Interviewer: The target is an Activator of Hsp90 ATPase homologue 1/2-like C-terminal domain-containing protein from Actinomycetes, possibly just one domain of it: MTSGRRSWRLSRLPSRTGSRMPMAEYATSIEIDAAPEVVFDYLTTEAGMTAWMGQHARLDPHPGGEFAVDIAGYAVRGEYLSVEPPTRVVVSWGIVGTSDLPVGASTVEFRLAAIARGTRLELIHSQLPDTAVAGHRYGWEHFVPRLAAAAAGTPFGPDPWRPMTE

The starting design is a 76-residue minibinder: MFTKNFKNKKAYYLYWKAFRPAVAAAVNPGSTRRSVLRALRRLLRAARRYASSGRQRRAARRSFRRLLRFYDRRNR

Structure prediction before any mutation:
Amino acid sequence: MTSGRRSWRLSRLPSRTGSRMPMAEYATSIEIDAAPEVVFDYLTTEAGMTAWMGQHARLDPHPGGEFAVDIAGYAVRGEYLSVEPPTRVVVSWGIVGTSDLPVGASTVEFRLAAIARGTRLELIHSQLPDTAVAGHRYGWEHFVPRLAAAAAGTPFGPDPWRPMTE
Amino acid sequence: MFTKNFKNKKAYYLYWKAFRPAVAAAVNPGSTRRSVLRALRRLLRAARRYASSGRQRRAARRSFRRLLRFYDRRNR
């Protein structure tokens, strides 16, 4: 399934600290042949997460709980901001050791709507600095189809993914 | 209030403890239909006891139906 609904919007958000860094939003959607409850499980369990994204995960899927995923050498860290079974998961998201996207600096929202044959997933990654947009688009274009396949019971197998630049 | 559908963290946690096994049972091809129904009934009981909204209780009934259909589709 190809998503033709991806969009990028560069937005400048007012900040009390006077930040001047441009912020962007990445959004995509996909239809998944699995119940929303099944897709939700892939977002909230360590075994589920590593079936489609990353090699190791430490997940405490409650508001304020730890969100930690190791993805091809990147240490993604943040926390669950909202966990609403079975329709919505929101995490904060940043990468250890980066100056433009520190731990918890951006937000990823997963919206799950039941449809006749499964789930429509909407993914919205907001507060993403301009310098991180291309890399995260590249990653999400890879990982979102893997989530859909895993949840539908037809996983792709081992993930050879590497960051866009080495 | 912890969320709009649960008054506190404990109620949310207890609902979650019923929710995860229900999903696990429905997706596991080794589950019997009886064991899936048992887990789904526990989810409905948890919704009645720990959810603070009718919206969440209705959502649990929808989850029951969707998970059972998911199991039945894959175990024909």
């Amino acid at each position: 399934m190809t998503s033709g609904r991806r969009s990028w919007r560069l937005s400048r958000l007012p900040s009390r600290t006077g930040s001047r860094m441009p912020m962007a939003e990445y959004a995509t959607s996909i239809e998944i042949d699995a119940a929303p409850e099944v897709v939700f499980d892939y977002l909230t369990t360590e075994a589920g997460m590593t079936a489609w994204m990353g090699q190791h995960a430490r997940l405490d899927p409650h508001p304020g709980g730890e969100f930690a995923v190791d993805i091809a050498g990147y240490a993604v860290r943040g926390e669950y901001l909202s966990v609403e079974p079975p329709t919505r998961v929101v995490v904060s998201w940043g990468i250890v050791g980066t100056s433009d996207l520190p731990v918890g600096a951006s937000t990823v929202e997963f919206r799950l709507a039941a449809i006749a044959r499964g789930t429509r997933l909407e993914l919205i990654h907001s507060q993403l600095p301009d310098t991180a947009v291309a890399g995260h688009r590249y990653g999400w274009e890879h990982f979102v189809p893997r989530l859909a396949a895993a949840a539908a019971g037809t996983p792709f197998g081992p993930d050879p993914w590497r960051p866009m630049t080495e | 209030m912890f969320t709009k559908n649960f008054k506190n963290k404990k109620a949310y946690y207890l609902y979650w403890k019923a929710f995860r096994p229900a999903v696990a049972a429905a997706v596991n091809p080794g589950s019997t239909r009886r064991s899936v129904l048992r887990a789904l009934r526990r989810l409905l009981r948890a919704a009645r006891r720990y959810a603070s909204s009718g919206r969440q209780r209705r959502a649990a009934r929808r989850s029951f139906r969707r998970l059972l259909r998911f199991y039945d589709r894959r175990n024909r």

How does it sit on the target?

Designer: The structures here are computed, so every effect on binding is a prediction rather than a measurement. The binder uses its first and third helices. On helix 1, Y12, Y15, W16 and F19 cover a patch that includes the target's F40, P61 and P85, while V23 and V27 rest against the target helix carrying V38. On helix 3, S63, R66 and L67 surround the target's E37, and R73 forms a salt bridge with the target's D33.

Interviewer: The first trial is R62D+F70T. What happens?

Designer: Both are on binder helix 3, where R62 grazes the target's E37 and F70 rests on its A34 and V38. The pair is predicted to bind more tightly and becomes the best design so far. D62 also just grazes E37, and T70 only brushes the target's A35 and V38. The binder's R66 gains contact with A35, and its R74 moves a backbone hydrogen bond from target A152 to A151. A smaller residue at 70 may let the helix settle, but neither swap is tested alone.

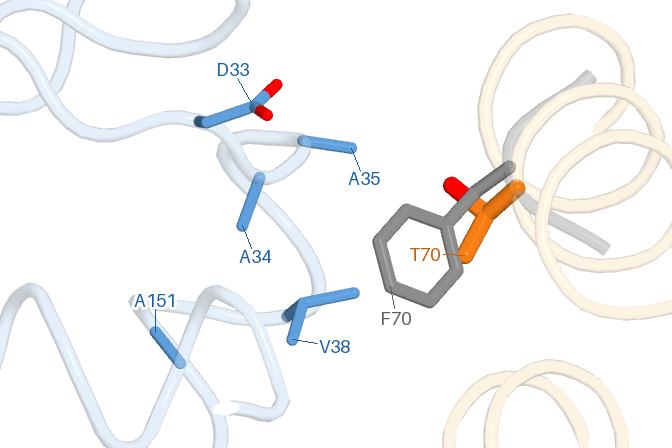
F70T is shown near target A34, A35 and V38, with the old side chain gray, the new one orange and the target's residues blue. Only one of the repeated predictions is pictured each time, with dashes for its possible hydrogen bonds; the discussion ignores those that don't recur across predictions.

Interviewer: What about K4Y+Q56M?

Designer: K4, in the binder's opening loop, lightly touches the target's E84, and Q56 on helix 3 hydrogen-bonds to the backbone of target P85. The result is a large predicted loss. Neither new residue keeps a steady contact, and the binder shifts. Methionine cannot replace glutamine's hydrogen bond, which may contribute.

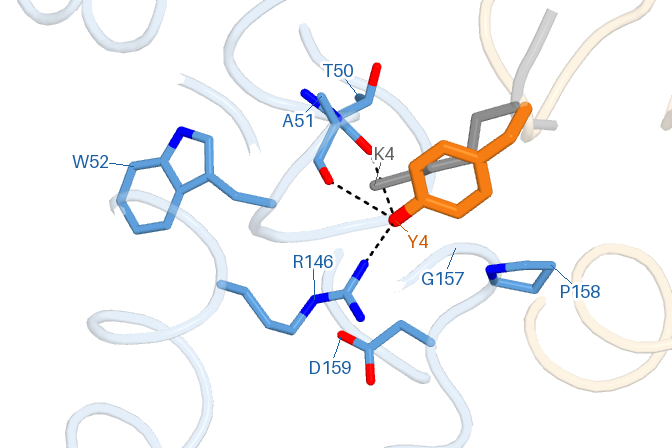
K4Y is shown with target W52, R146 and P158, the old binder laid onto the new pose.

Interviewer: How does K9R+W16F fare?

Designer: On binder helix 1, K9 lies against the target's H62, and W16 spans its F40, T44, P61, V83 and P85. This pair comes out ahead in the prediction, and both swaps are carried forward. R9 adds a hydrogen bond to H62, while F16 keeps only F40 and P61. The gain could come from arginine's added bond, an easier fit for the smaller ring, or both.

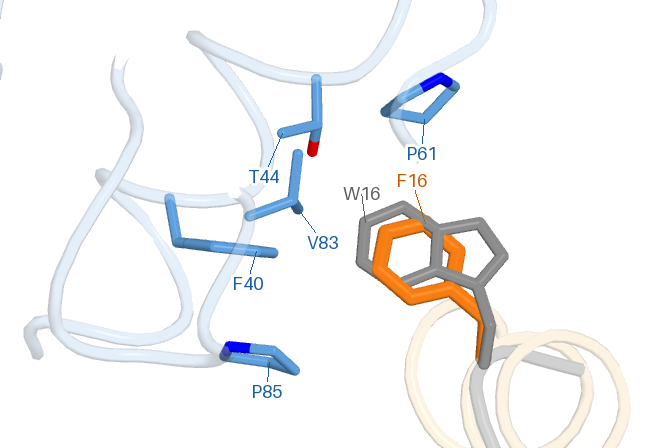
W16F is shown beside target F40, T44, P61, V83 and P85.

Interviewer: And Y13H+F16T, on the same helix?

Designer: The binder's Y13 hydrogen-bonds to the target's D60 and H62, and F16 sits on target F40 and P61. The calculation strongly disfavors the pair. It finds no reliable placement for the binder, so there are no new contacts to read. Threonine is probably too small to cover the surface the ring covers, though losing Y13 may also matter.

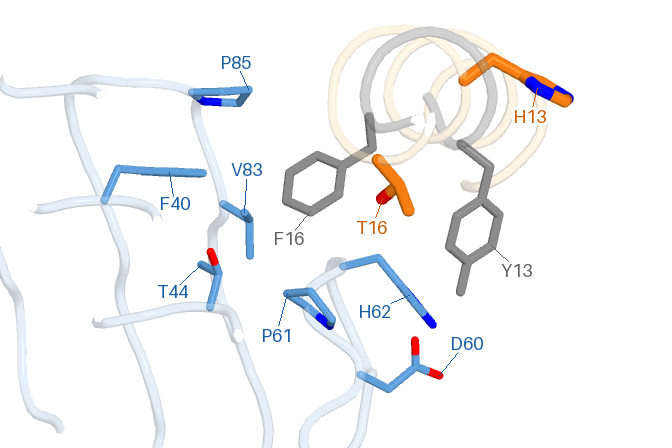
Y13H+F16T is laid onto the earlier design's pose, near target F40, D60, P61 and H62.

Interviewer: What does F2Y+A59Q do?

Designer: F2, in the binder's opening loop, leans on the target's H62 and P63, and A59 on helix 3 skims target P85 and P86. The variant is predicted to bind far more weakly. It adopts another pose, with Y2 brushing target Q55, and Q59 touching target T45 and hydrogen-bonding to the backbone of E46 and L59. Glutamine may fit poorly beside the prolines, but this trial cannot separate the swaps.

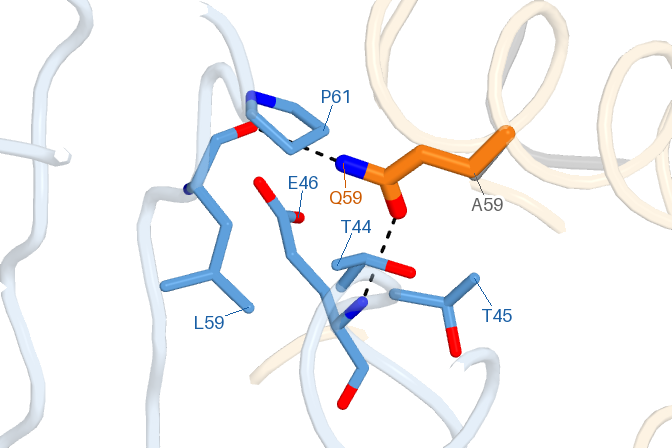
A59Q is shown with target T45, E46 and L59, the old binder laid onto the new pose.

Interviewer: What comes of R9N+R66Y?

Designer: The binder's R9 hydrogen-bonds to target H62. Its R66 forms a salt bridge with target E37 and lies along A35, P36 and A114. The pair falls far behind in the prediction. The binder moves, leaving N9 faintly touching target T165 and Y66 against target R77, V96 and V103. Tyrosine has no positive charge to offer E37, and asparagine has less reach than arginine, so either swap could loosen the original hold.

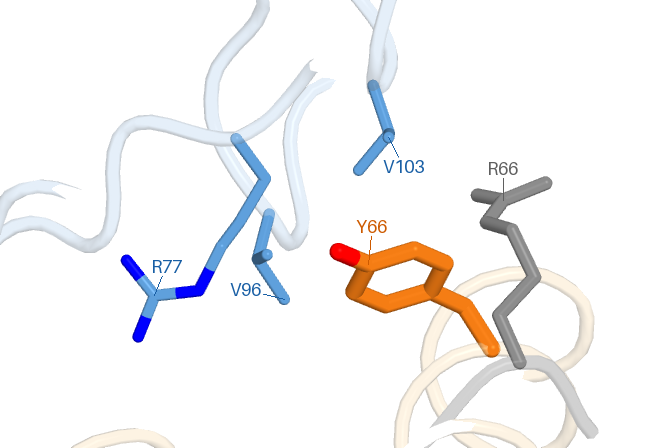
R66Y is shown with target R77, V96 and V103, the old binder laid onto the new pose.

Interviewer: How about A59W+L67I?

Designer: On binder helix 3, A59 skims the target's P85 and P86, and L67 rests against its E37. This is a predicted loss. W59 contacts P86 and I67 still meets E37, but the pose shifts. Helix 3 gains contacts while the binder's F2 and Y12 lose theirs with the target loop from P61 to P63. The new shapes may improve one side of the interface at the other's expense.

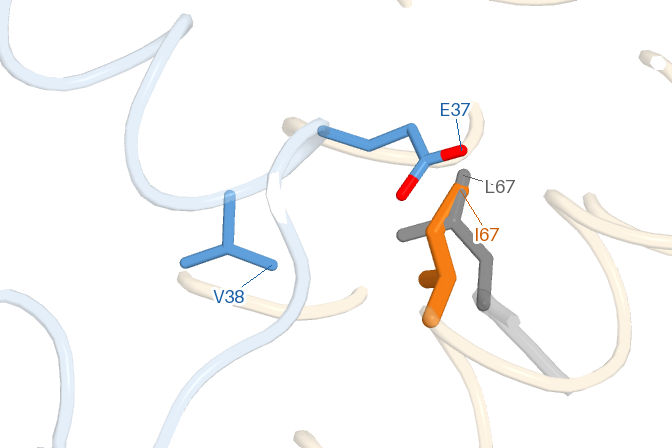
L67I is shown beside target E37 and V38.

Interviewer: What happens with F16Y alone?

Designer: The binder's F16 sits on target F40 and P61. The swap is favored by the calculation and joins the best design so far. Y16 keeps P61 and hydrogen-bonds to both the side chain and backbone of target T44. The binder's Y12 also gains target P85, though its Y13 lets go of target H62. Tyrosine probably suits this spot because it offers a ring to the proline and a hydroxyl to the polar groups nearby.

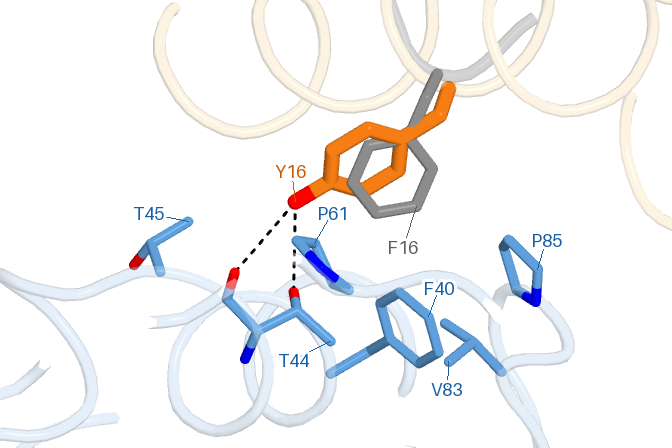
F16Y is shown among target F40, T44, T45 and P61.

Interviewer: And Y16W, which restores the starting residue?

Designer: It replaces the binder tyrosine that bonds to target T44 and rests on P61. The predicted loss is large. W16 touches more of the target, namely F40, T44, P61, V83 and P85, but the hydrogen bonds disappear, and the binder's Y12 loses V83 and P85. The bigger ring seems to crowd out its neighbor, so broader contact by one residue need not help the whole interface.

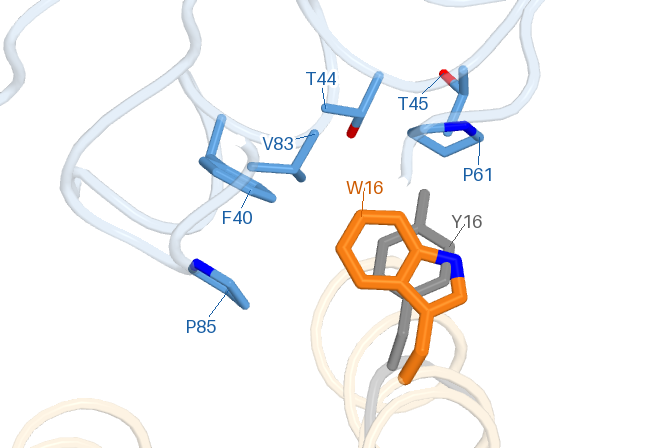
Y16W is shown among target F40, T44, P61, V83 and P85.

Interviewer: Where does F19I+R66I land?

Designer: F19 on binder helix 1 nestles among the target's E37, F40, P85 and P86, and R66 supplies the salt bridge to E37. The pair comes out far behind in the prediction, without a dependable pose. Removing both a well-surrounded ring and a charge partner is a plausible cause, though their shares are unknown.

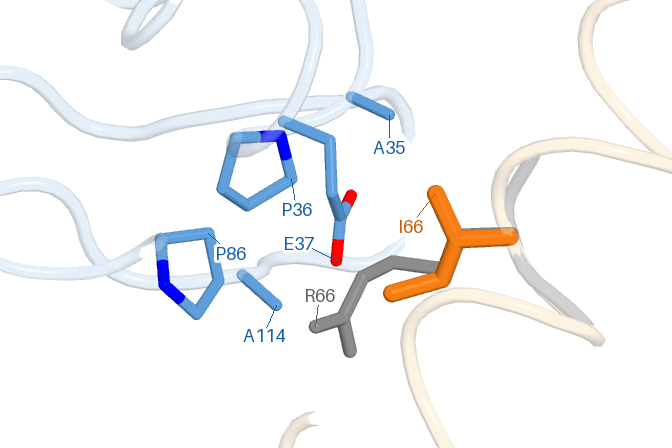
R66I is laid onto the earlier design's pose, near target A35, P36, E37 and A114.

Interviewer: What about R9S+S63N?

Designer: The binder's R9 hydrogen-bonds to target H62, and its S63 to target E37. Predicted binding is much weaker. S9 has no stable contact, and N63 touches E37 without the hydrogen bond. The binder's Q56 also loses its bond to target P85. Serine looks too short at 9, while asparagine may be too bulky at 63 to line up with E37.

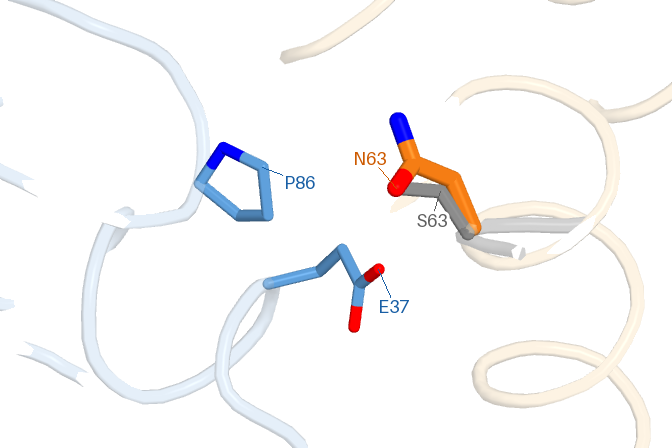
S63N is shown beside target E37 and P86.

Interviewer: How does T3F+R74H compare?

Designer: T3, in the binder's opening loop, grazes target P63, and R74 on helix 3 bonds to the backbone of target A151. The prediction is essentially unchanged, so the best design so far stays. F3 and M1 take over P63 from the binder's F2, and H74 makes no lasting contact. These edge positions may be tolerant, or the effects may cancel.

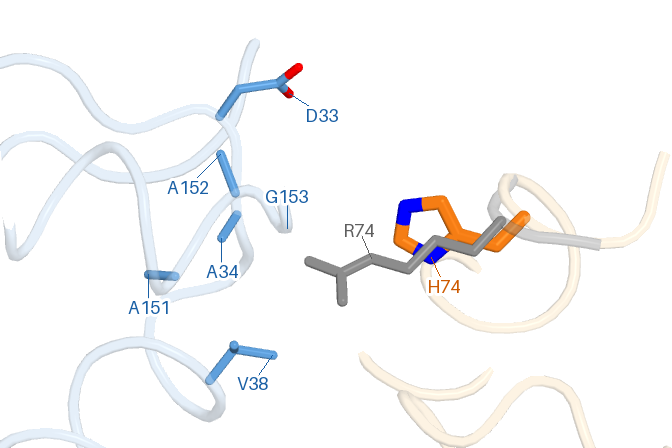
R74H is shown near target D33, A151, A152 and G153.

Interviewer: What does S63K+R66H give?

Designer: Both binder residues hold the target's E37, S63 by a hydrogen bond and R66 by a salt bridge. The pair is heavily disfavored by the calculation, and no trustworthy pose emerges. Lysine might seem a natural partner for glutamate, but it may not fit where serine does, and histidine is shorter than arginine and mostly uncharged.

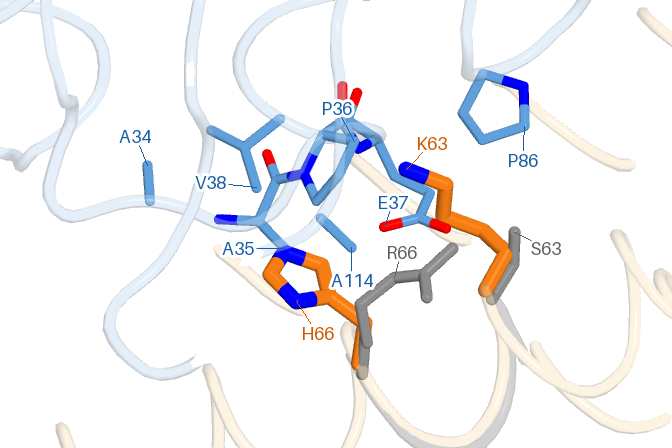
S63K+R66H is laid onto the earlier design's pose, near target P36, E37 and P86.

Interviewer: And Q56N+L67F?

Designer: The binder's Q56 bonds to the backbone of target P85, and its L67 lies against target E37. This brings a large predicted loss. The binder sits differently, with N56 and F67 only brushing the target's P158 and T154, respectively. The shorter amide may fail to reach P85, or the ring may crowd E37.

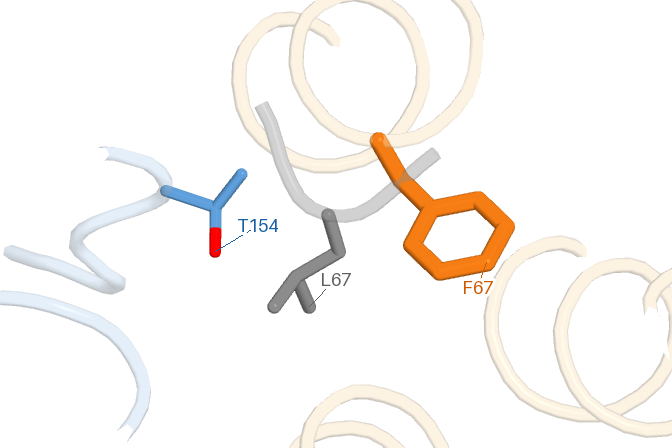
L67F is shown with target T154, the old binder laid onto the new pose.

Interviewer: What does F2Y do by itself?

Designer: The binder's F2 rests on target P63. The swap comes out about level in the prediction and is not kept. Y2 holds P63 and adds a hydrogen bond to target H62, and the contacts don't explain why that brings no gain. It does suggest that A59Q drives the loss in F2Y+A59Q, although that trial has a different residue at binder position 16.

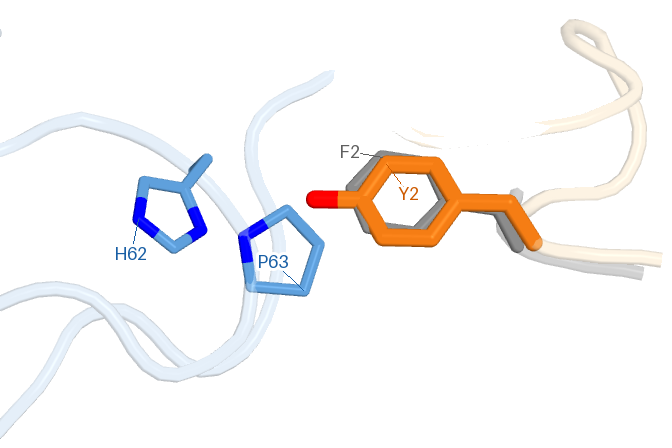
F2Y is shown beside target H62 and P63.

Interviewer: How does L67H fare?

Designer: The binder's L67 lies against target E37. With histidine there, the design is predicted to bind far more weakly, and its placement becomes uncertain. This swap stands alone, so the position itself matters. Leucine's shape and nonpolar surface probably both count, since the variants with isoleucine or phenylalanine also lose, albeit alongside other swaps.

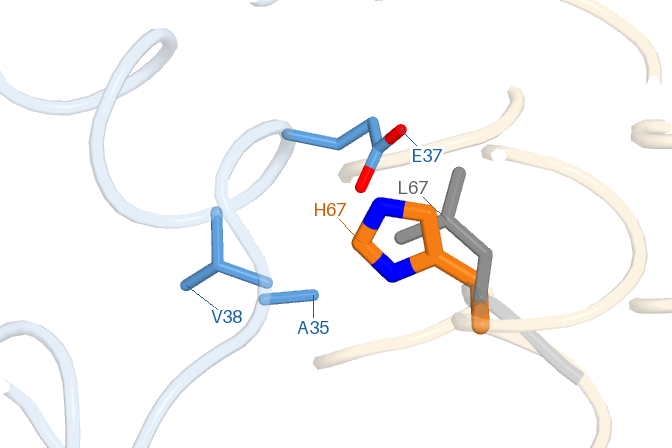
L67H is laid onto the earlier design's pose, near target A35, E37 and V38.

Interviewer: Which design is best overall?

Designer: The one carrying K9R+W16Y+R62D+F70T, which comes out far ahead of the start in the prediction and has a confidently modelled interface: MFTKNFKNRKAYYLYYKAFRPAVAAAVNPGSTRRSVLRALRRLLRAARRYASSGRQRRAARDSFRRLLRTYDRRNR

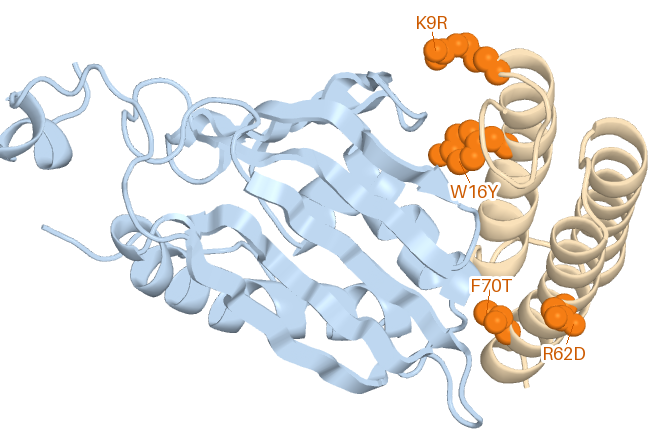
The whole final complex is shown with the target pale blue, the binder pale orange and the side chains that differ from the start as orange spheres.

Interviewer: What does this target want from a binder?

Designer: The predictions favor a close fit around the target's E37, with a small hydrogen-bonding serine at binder position 63, arginine at 66 for the salt bridge, and leucine at 67. Of these, only 67 is tested alone. On the same helix, they favor keeping Q56 within reach of the target's P85 backbone, and they prefer D62 and T70 as a pair.

On helix 1, they favor aromatic rings at 12, 15, 16 and 19 over the target's patch of F40, P61 and P85, though 12 and 15 are never varied. The clearest preference is tyrosine at 16, which bonds to target T44 and appears to leave room for Y12. Arginine at 9 reaches target H62, with support only from paired swaps.

The predictions argue against tryptophan at 16 and histidine at 67. Less directly, they argue against enlarging 59, shortening 9 or 56, removing the rings at 16 or 19, and replacing the serine and arginine that hold the target's E37.